Biochemist: A helical proline, with a phenylalanine beside it, marks this site on a bacterial DUF2442 domain-containing protein. The target reads: MNPRVISVEAIKDHTLKLSFENNETRLFDVSPFLEKGIFKELQDYNYFKRVSVAFGSVEWPHEQDFSNDTLYLLSTSLDS

The starting antibody Fv, numbered sequentially along each chain, is: VH: EVQLVESGGGLVKPGGSLKLSCAASGFNFFIFMMSWVRQSPEKRLEWVATIVPLFDFTYYPDSVKGRFTISRDNAKNTLYLQMSSLRSDDTAIYYCTRGNQPLSSMAYWGQGTILTVSS VL: DIVVTQSPKFMSTSAGDRVSITCKARQDVSSYFNWYQQKPGQSPKLLIYRASNRYTGVPDRFTGSGSGTDFTLTISSVQSEDVADYFCQQHLWGRYTFGAGTKLELK

A model of the two together, with the target as the first chain:
């Protein structure tokens, strides 16, 4: 039901800029997750920027991921 | 309209326990990061707990870690703060807070509930 | 937790004056920095988020600036309704630390 992610860019402040198939661009703040479990590795920005699109969502090389619903529901609209 | 209403404050002796509640309305409760912040009689603000949506990760400062537990009941749209081993320096107004967006900072604050810890 | 030092503690000024409040974080917090206003008898209200963005309804005389460790709130022309306590806050990685506050009064 929620639109799928078609592109992702790691930007400053541990934020992902996401393009969705419905032509929305949204910002997802990863920072609240960075102190727990496998997400601690994302604190390193060189690793953080290795994010890629996977199956309408995003993932990192060591299998950190967020679901499509998480990315859409918890992100903010980028209206310019 | 977003509303946050804290309750459950009162007078407690040192070493006691108390559970605060925050009744939330006017928004999709389960997707928002929420926090408790207290304000001392000297007007100092101190964050004491956060719960993050999705995984319900919780964060606490060292001053309350091990003594305070934040939780929520999404079916009741209610945030909780369970406090134990209370000390006189826990005396404060306790505010429930929510961001303007699910993962944003403290934009909405309740009116607060007063905890007094004294012998 | 990241200590934030706020100054001045008290400020007495005249209406129309330009005033600045400063906060310094002991560590780089990037732009994870907010400012709050608390009027007597009220709960705190968000003024500035992400160091420099005014929250909805905040007058443009309030300006946040800074990044990293040094942050400033400027009020370009103080009004009588600006009499309040002001607090800064870092929020790096979901952990929050407030400055000690600044009480703004009019002469």
């Amino acid at each position: 039901m929620n639109p799928r992610v078609i592109s992702v860019e790691a930007i400053k402040d541990h934020t992902l800029k996401l393009s969705f198939e419905n032509n929305e661009t949204r910002l997802f703040d990863v920072s609240p997750f960075l102190e727990k479990g496998i997400f601690k590795e994302l604190q390193d920005y060189n690793y953080f920027k290795r994010v890629s699109v996977a199956f309408g969502s995003v993932e990192w090389p060591h299998e950190q991921d967020f679901s499509n619903d998480t990315l859409y529901l918890l992100s903010t609209s980028l209206d310019s | 309209e977003v509303q946050l209403v804290e309750s459950g404050g009162g007078l407690v002796k040192p070493g006691g326990s108390l559970k605060l509640s925050c009744a939330a309305s006017g928004f999709n409760f389960f997707i928002f990061m929420m926090s408790w912040v207290r304000q001392s009689p000297e007007k100092r603000l101190e964050w004491v707990a956060t719960i993050v949506p999705l995984f319900d990760f919780t964060y606490y400062p060292d001053s309350v870690k091990g003594r305070f537990t934040i939780s929520r009941d999404n079916a009741k749209n209610t945030l909780y703060l369970q406090m134990s081993s209370l000390r006189s320096d826990d005396t404060a107004i306790y505010y429930c807070t929510r961001g303007n967006q699910p993962l944003s900072s403290m934009a909405y604050w309740g009116q607060g509930t007063i905890l007094t810890v004294s012998s | 937790d990241i200590v934030v030092t706020q100054s001045p503690k008290f400020m007495s000024t005249s209406a129309g004056d330009r005033v600045s409040i400063t906060c310094k974080a002991r560590q780089d917090v990037s732009s994870y920095f907010n400012w709050y206003q608390q009027k007597p008898g009220q709960s705190p209200k968000l003024l500035i988020y992400r160091a420099s963005n005014r929250y909805t309804g905040v007058p443009d005389r309030f300006t946040g600036s800074g990044s990293g460790t040094d942050f400033t709130l400027t009020i370009s022309s103080v009004q009588s309704e600006d009499v309040a306590d002001y607090f800064c806050q870092q929020h790096l990685w979901g952990r929050y630390t407030f400055g000690a506050g600044t009480k703004l009064e009019l002469k």

Structural biologist: All the structures and outcomes here are model predictions, so experiments might show something different.

Biochemist: The first candidate is heavy-chain P102I, in CDR-H3. What does that proline touch?

Structural biologist: It rests against target L74. The swap ranks far worse, and the model cannot place the antibody reliably. Isoleucine is hydrophobic too, so the loop may depend on proline's backbone constraint.

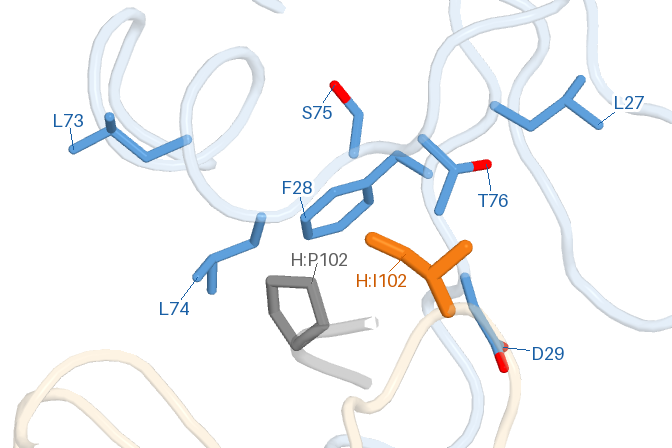
Heavy-chain P102I is overlaid on the earlier pose near target L73, L74 and T76, with the old side chain gray, the new one orange and target residues blue. Each close-up shows one of several predicted models, with close polar atoms joined by dashes; a bond that most other predictions lack is treated as absent in the text.

Biochemist: What about heavy-chain M33P, in CDR-H1?

Structural biologist: The methionine meets target P32. With proline, the antibody is far less likely to bind, by the model, and has no dependable pose. Proline is shorter and lacks a backbone NH, so it may disturb both the contact and the local fold.

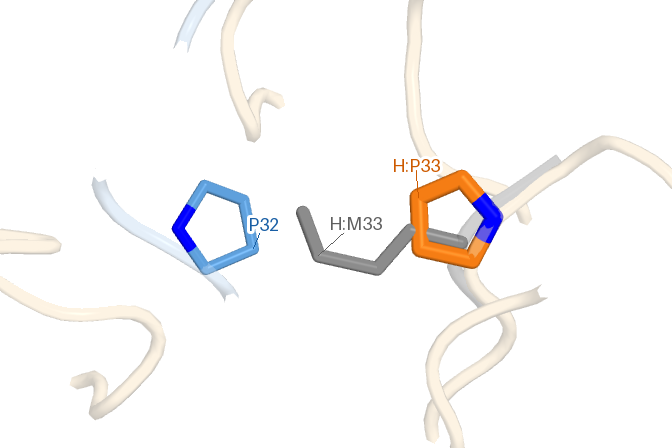
Heavy-chain M33P is shown with target P32.

Biochemist: And heavy-chain L103M, in CDR-H3?

Structural biologist: That leucine nestles among target F28, D29, P32, F33 and L74. The candidate is inferior by the score. Methionine only grazes target D29 and L74, and heavy-chain P102 loses target L74. An unbranched, flexible chain probably fills this hollow less well.

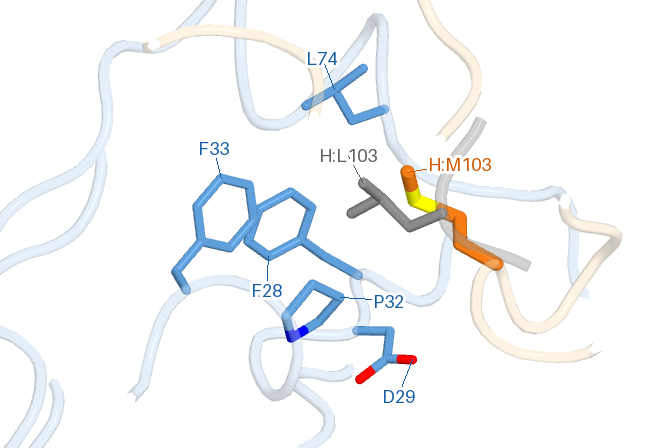
Heavy-chain L103M is shown with target F28, D29, P32, F33 and L74.

Biochemist: How does heavy-chain L103K fare?

Structural biologist: It replaces the same leucine in that mostly hydrophobic hollow, and ranks far worse. No trustworthy pose emerges. Burying a charge there is presumably costly, even with target D29 nearby.

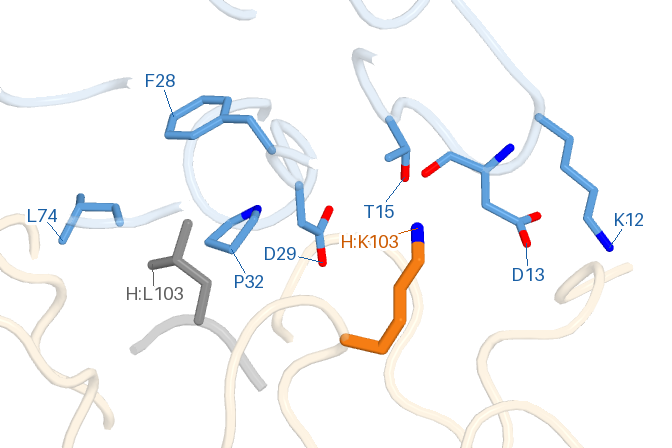
Heavy-chain L103K is overlaid on the earlier pose near target F28, D29, P32 and L74.

Biochemist: What happens with heavy-chain P53L, in CDR-H2?

Structural biologist: This proline also leans on target L74. By the model, the leucine version is less likely to bind. Its placement is too uncertain to read contacts from, but the ring may help shape the loop.

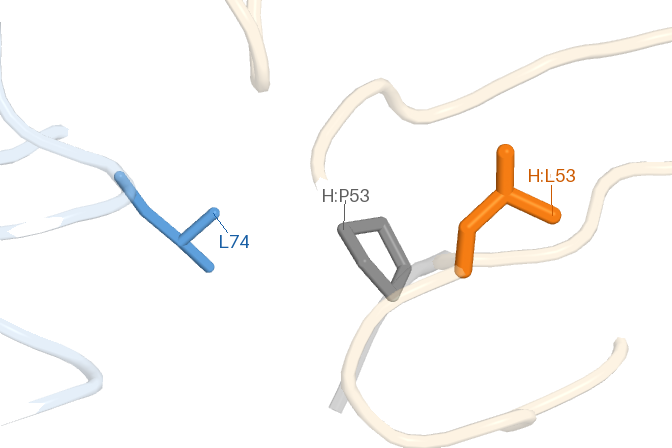
Heavy-chain P53L is shown with target L74.

Biochemist: What about light-chain Y32H, in CDR-L1?

Structural biologist: The tyrosine hydrogen-bonds to the backbone of target D13 and lies against target D13 and S31. Histidine ranks better, so this becomes the working design. It only brushes those two residues and loses the hydrogen bond, so the contacts don't explain the gain. A smaller ring may be easier to accommodate.

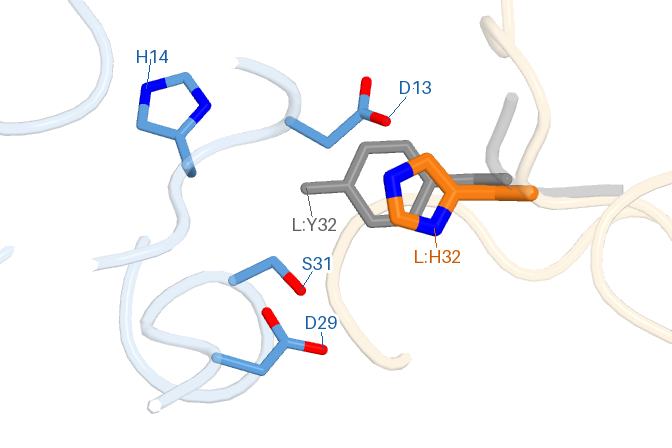
Light-chain Y32H is shown with target D13, H14, D29 and S31.

Biochemist: On that background, what does heavy-chain L103V do?

Structural biologist: The leucine still lies among target F28, D29, P32, F33 and L74. Valine is far inferior by the score. It just skims target D29, while heavy-chain Q101 shifts from target T76 to L74 and heavy-chain P102 does the reverse. Valine seems too short for the hollow. Together with methionine and lysine, this suggests that leucine's length, branching and lack of charge all matter.

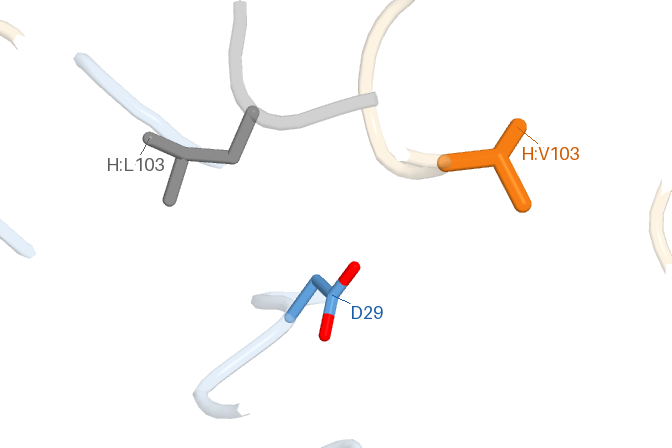
Heavy-chain L103V is shown near target D29, with the earlier binder overlaid on the new pose.

Biochemist: And heavy-chain V52L, in CDR-H2?

Structural biologist: The valine contacts target P32 and F33. Leucine makes the antibody more likely to bind, by the model, and joins the working design. Its partners are the same, so the extra reach probably gives a snugger fit against the two rings.

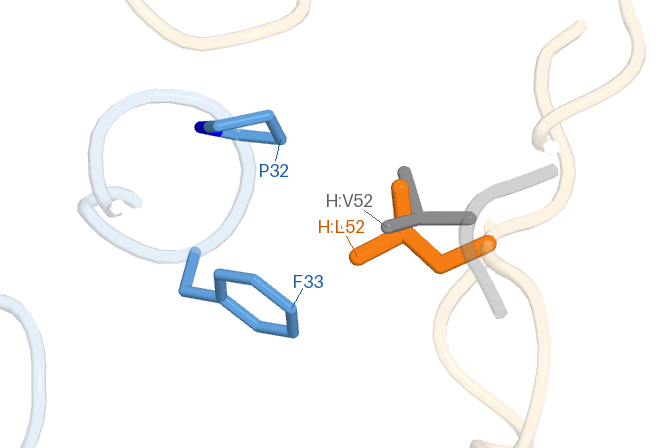
Heavy-chain V52L is shown with target P32 and F33.

Biochemist: How about heavy-chain F57V, in the same loop?

Structural biologist: In the working design, that phenylalanine spans target F33, K36 and F39. The swap ranks worse. Valine keeps only target K36, and light-chain W93 loses a contact with target H14. A small side chain apparently cannot reach the target's two aromatic rings.

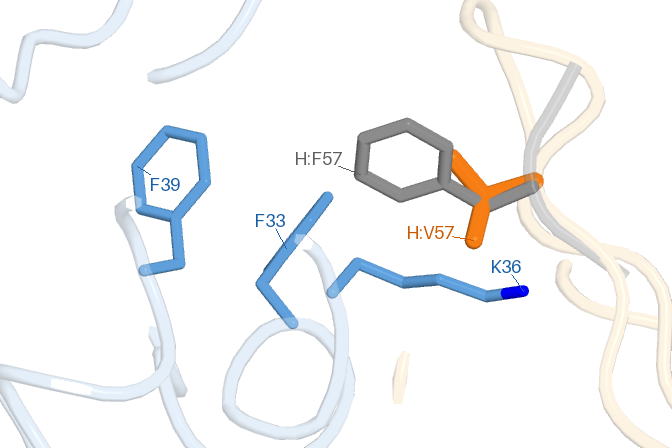
Heavy-chain F57V is shown with target F33, K36 and F39.

Biochemist: What comes of heavy-chain Q101N, in CDR-H3?

Structural biologist: The glutamine sits against target T76. Asparagine is superior by the score and is carried forward. It keeps that contact, while heavy-chain I31 gains target L73 and light-chain W93 loses target H14. The shorter amide may let the antibody settle a little differently.

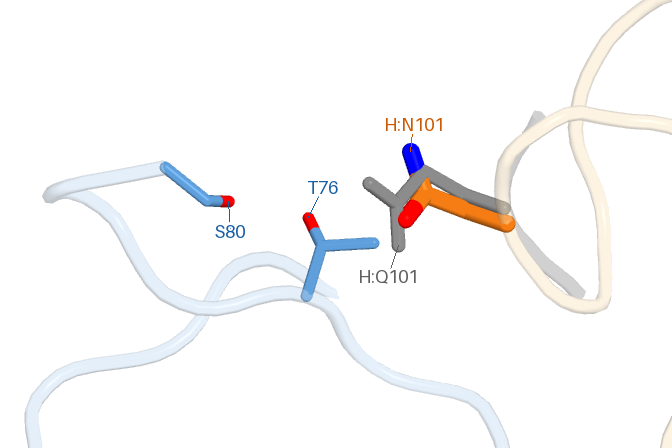
Heavy-chain Q101N is shown with target T76 and S80.

Biochemist: And light-chain H91G, in CDR-L3?

Structural biologist: The histidine has no consistent contact with the target. This candidate ranks about the same, so histidine stays. Glycine makes no lasting contact either. A salt bridge appears between light-chain R50 and target D13, but brings no clear net benefit.

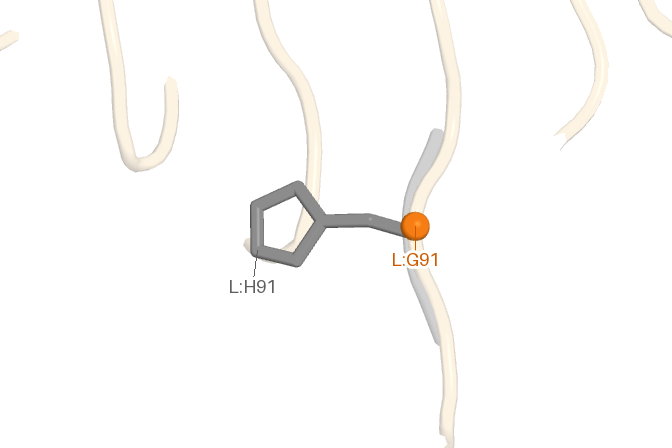
Light-chain H91G is shown with no target residue close enough to draw.

Biochemist: What does heavy-chain L52M do?

Structural biologist: The leucine covers target P32 and F33. By the model, the methionine version is about as likely to bind, and the working design keeps leucine. Methionine meets the same pair, suggesting that this position wants a hydrophobic side chain longer than valine but tolerates different shapes.

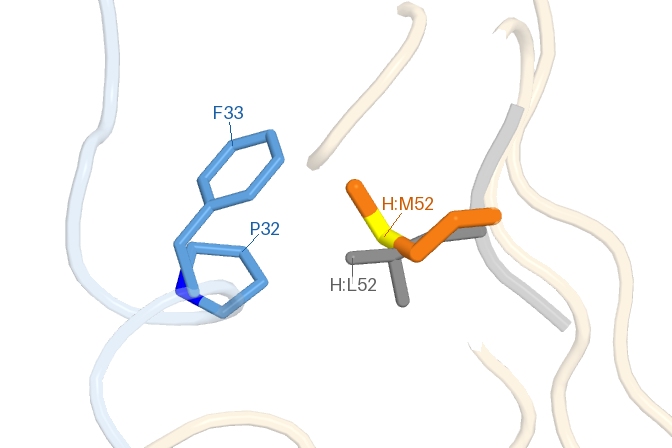
Heavy-chain L52M is shown with target P32 and F33.

Biochemist: What about light-chain W93L, in CDR-L3?

Structural biologist: The tryptophan stretches across target S31, L34, E35 and Q43. The swap is inferior by the score. Leucine retains all but target S31, and heavy-chain I31 loses target L73. The broad indole probably covers this partly polar surface more fully.

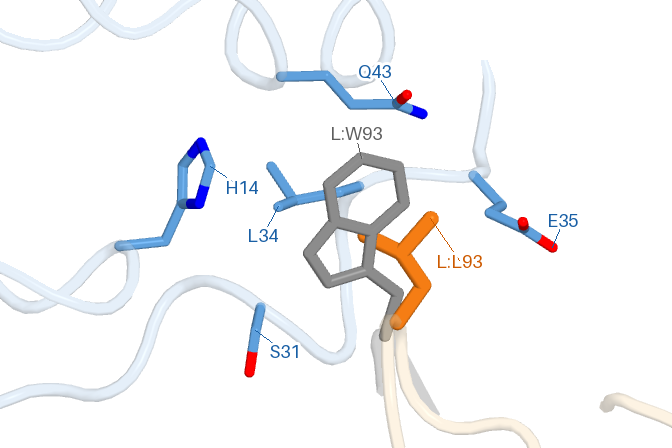
Light-chain W93L is shown with target H14, S31, L34, E35 and Q43.

Biochemist: And its neighbor, with light-chain G94N?

Structural biologist: The glycine makes only glancing contact with target S31 and P32. Asparagine ranks worse, although it sits against target P32. The added side chain may crowd the helix, or the loop may need glycine's backbone freedom.

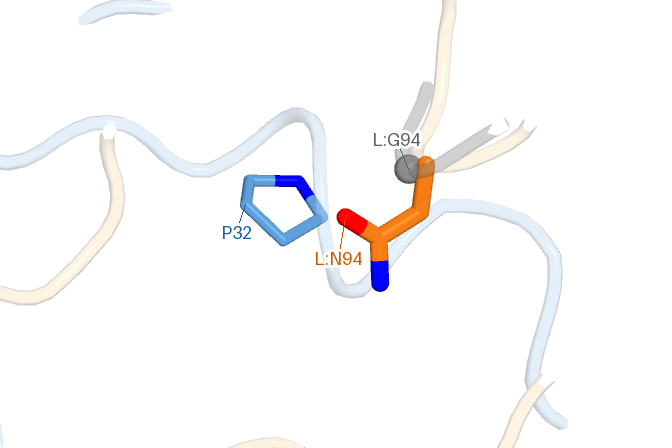
Light-chain G94N is shown with target P32.

Biochemist: How does heavy-chain P53I fare?

Structural biologist: The proline still rests on target L74. With isoleucine, the antibody is less likely to bind, by the model. The new residue has no stable target contact, and heavy-chain I31 loses target L73, although light-chain W93 gains target H14 and light-chain R95 gains target E35. Since leucine also ranks worse here, proline's compact, rigid ring probably matters more than hydrophobic bulk.

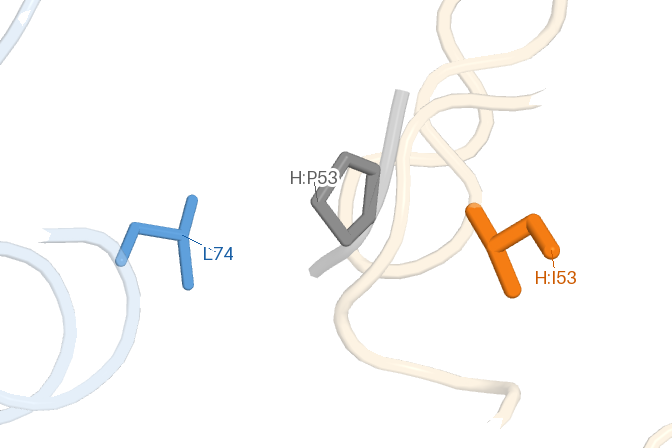
Heavy-chain P53I is shown with target L74.

Biochemist: So which design comes out best?

Structural biologist: The one with light-chain Y32H and heavy-chain V52L/Q101N. It ranks far better than the start, and its interface is predicted with confidence. It reads: VH: EVQLVESGGGLVKPGGSLKLSCAASGFNFFIFMMSWVRQSPEKRLEWVATILPLFDFTYYPDSVKGRFTISRDNAKNTLYLQMSSLRSDDTAIYYCTRGNNPLSSMAYWGQGTILTVSS VL: DIVVTQSPKFMSTSAGDRVSITCKARQDVSSHFNWYQQKPGQSPKLLIYRASNRYTGVPDRFTGSGSGTDFTLTISSVQSEDVADYFCQQHLWGRYTFGAGTKLELK

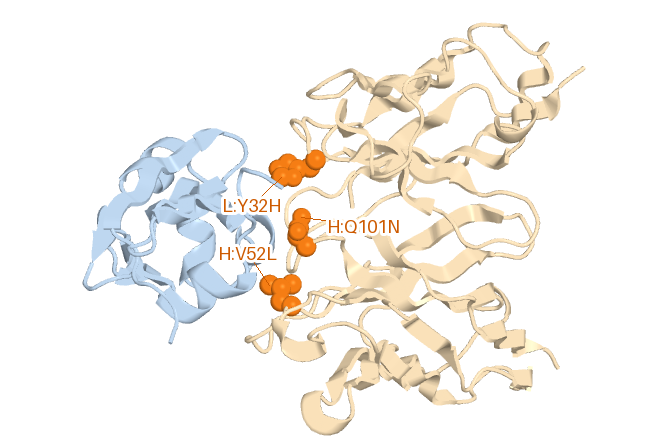
The final complex is shown with the target pale blue, the binder pale orange and the side chains that differ from the start as orange spheres.

Biochemist: What does this target want from a binder?

Structural biologist: The predictions favor hydrophobic cover around target P32, F33 and L74. That means leucine at heavy-chain 103, against target F28, F33 and L74, and leucine or methionine at heavy-chain 52, over target P32 and F33. Large aromatics extend the cover, with heavy-chain F57 reaching target F33, K36 and F39, and light-chain W93 spanning target S31, L34, E35 and Q43. At the edges, the smaller histidine is preferred at light-chain 32 and the shorter asparagine at heavy-chain 101.

Other contacts go untested by swaps. Heavy-chain L54 and F55 both meet target T70, and hydrogen bonds join the heavy-chain T58 backbone to target K36, heavy-chain Y59 to the target P32 backbone, and light-chain S30 to target D13.

The predictions also favor keeping the prolines at heavy-chain 53 and 102, both against target L74, and the glycine at light-chain 94. They weigh against proline at heavy-chain 33, against trimming heavy-chain F57 or light-chain W93, and against a charged, shorter or unbranched side chain at heavy-chain 103.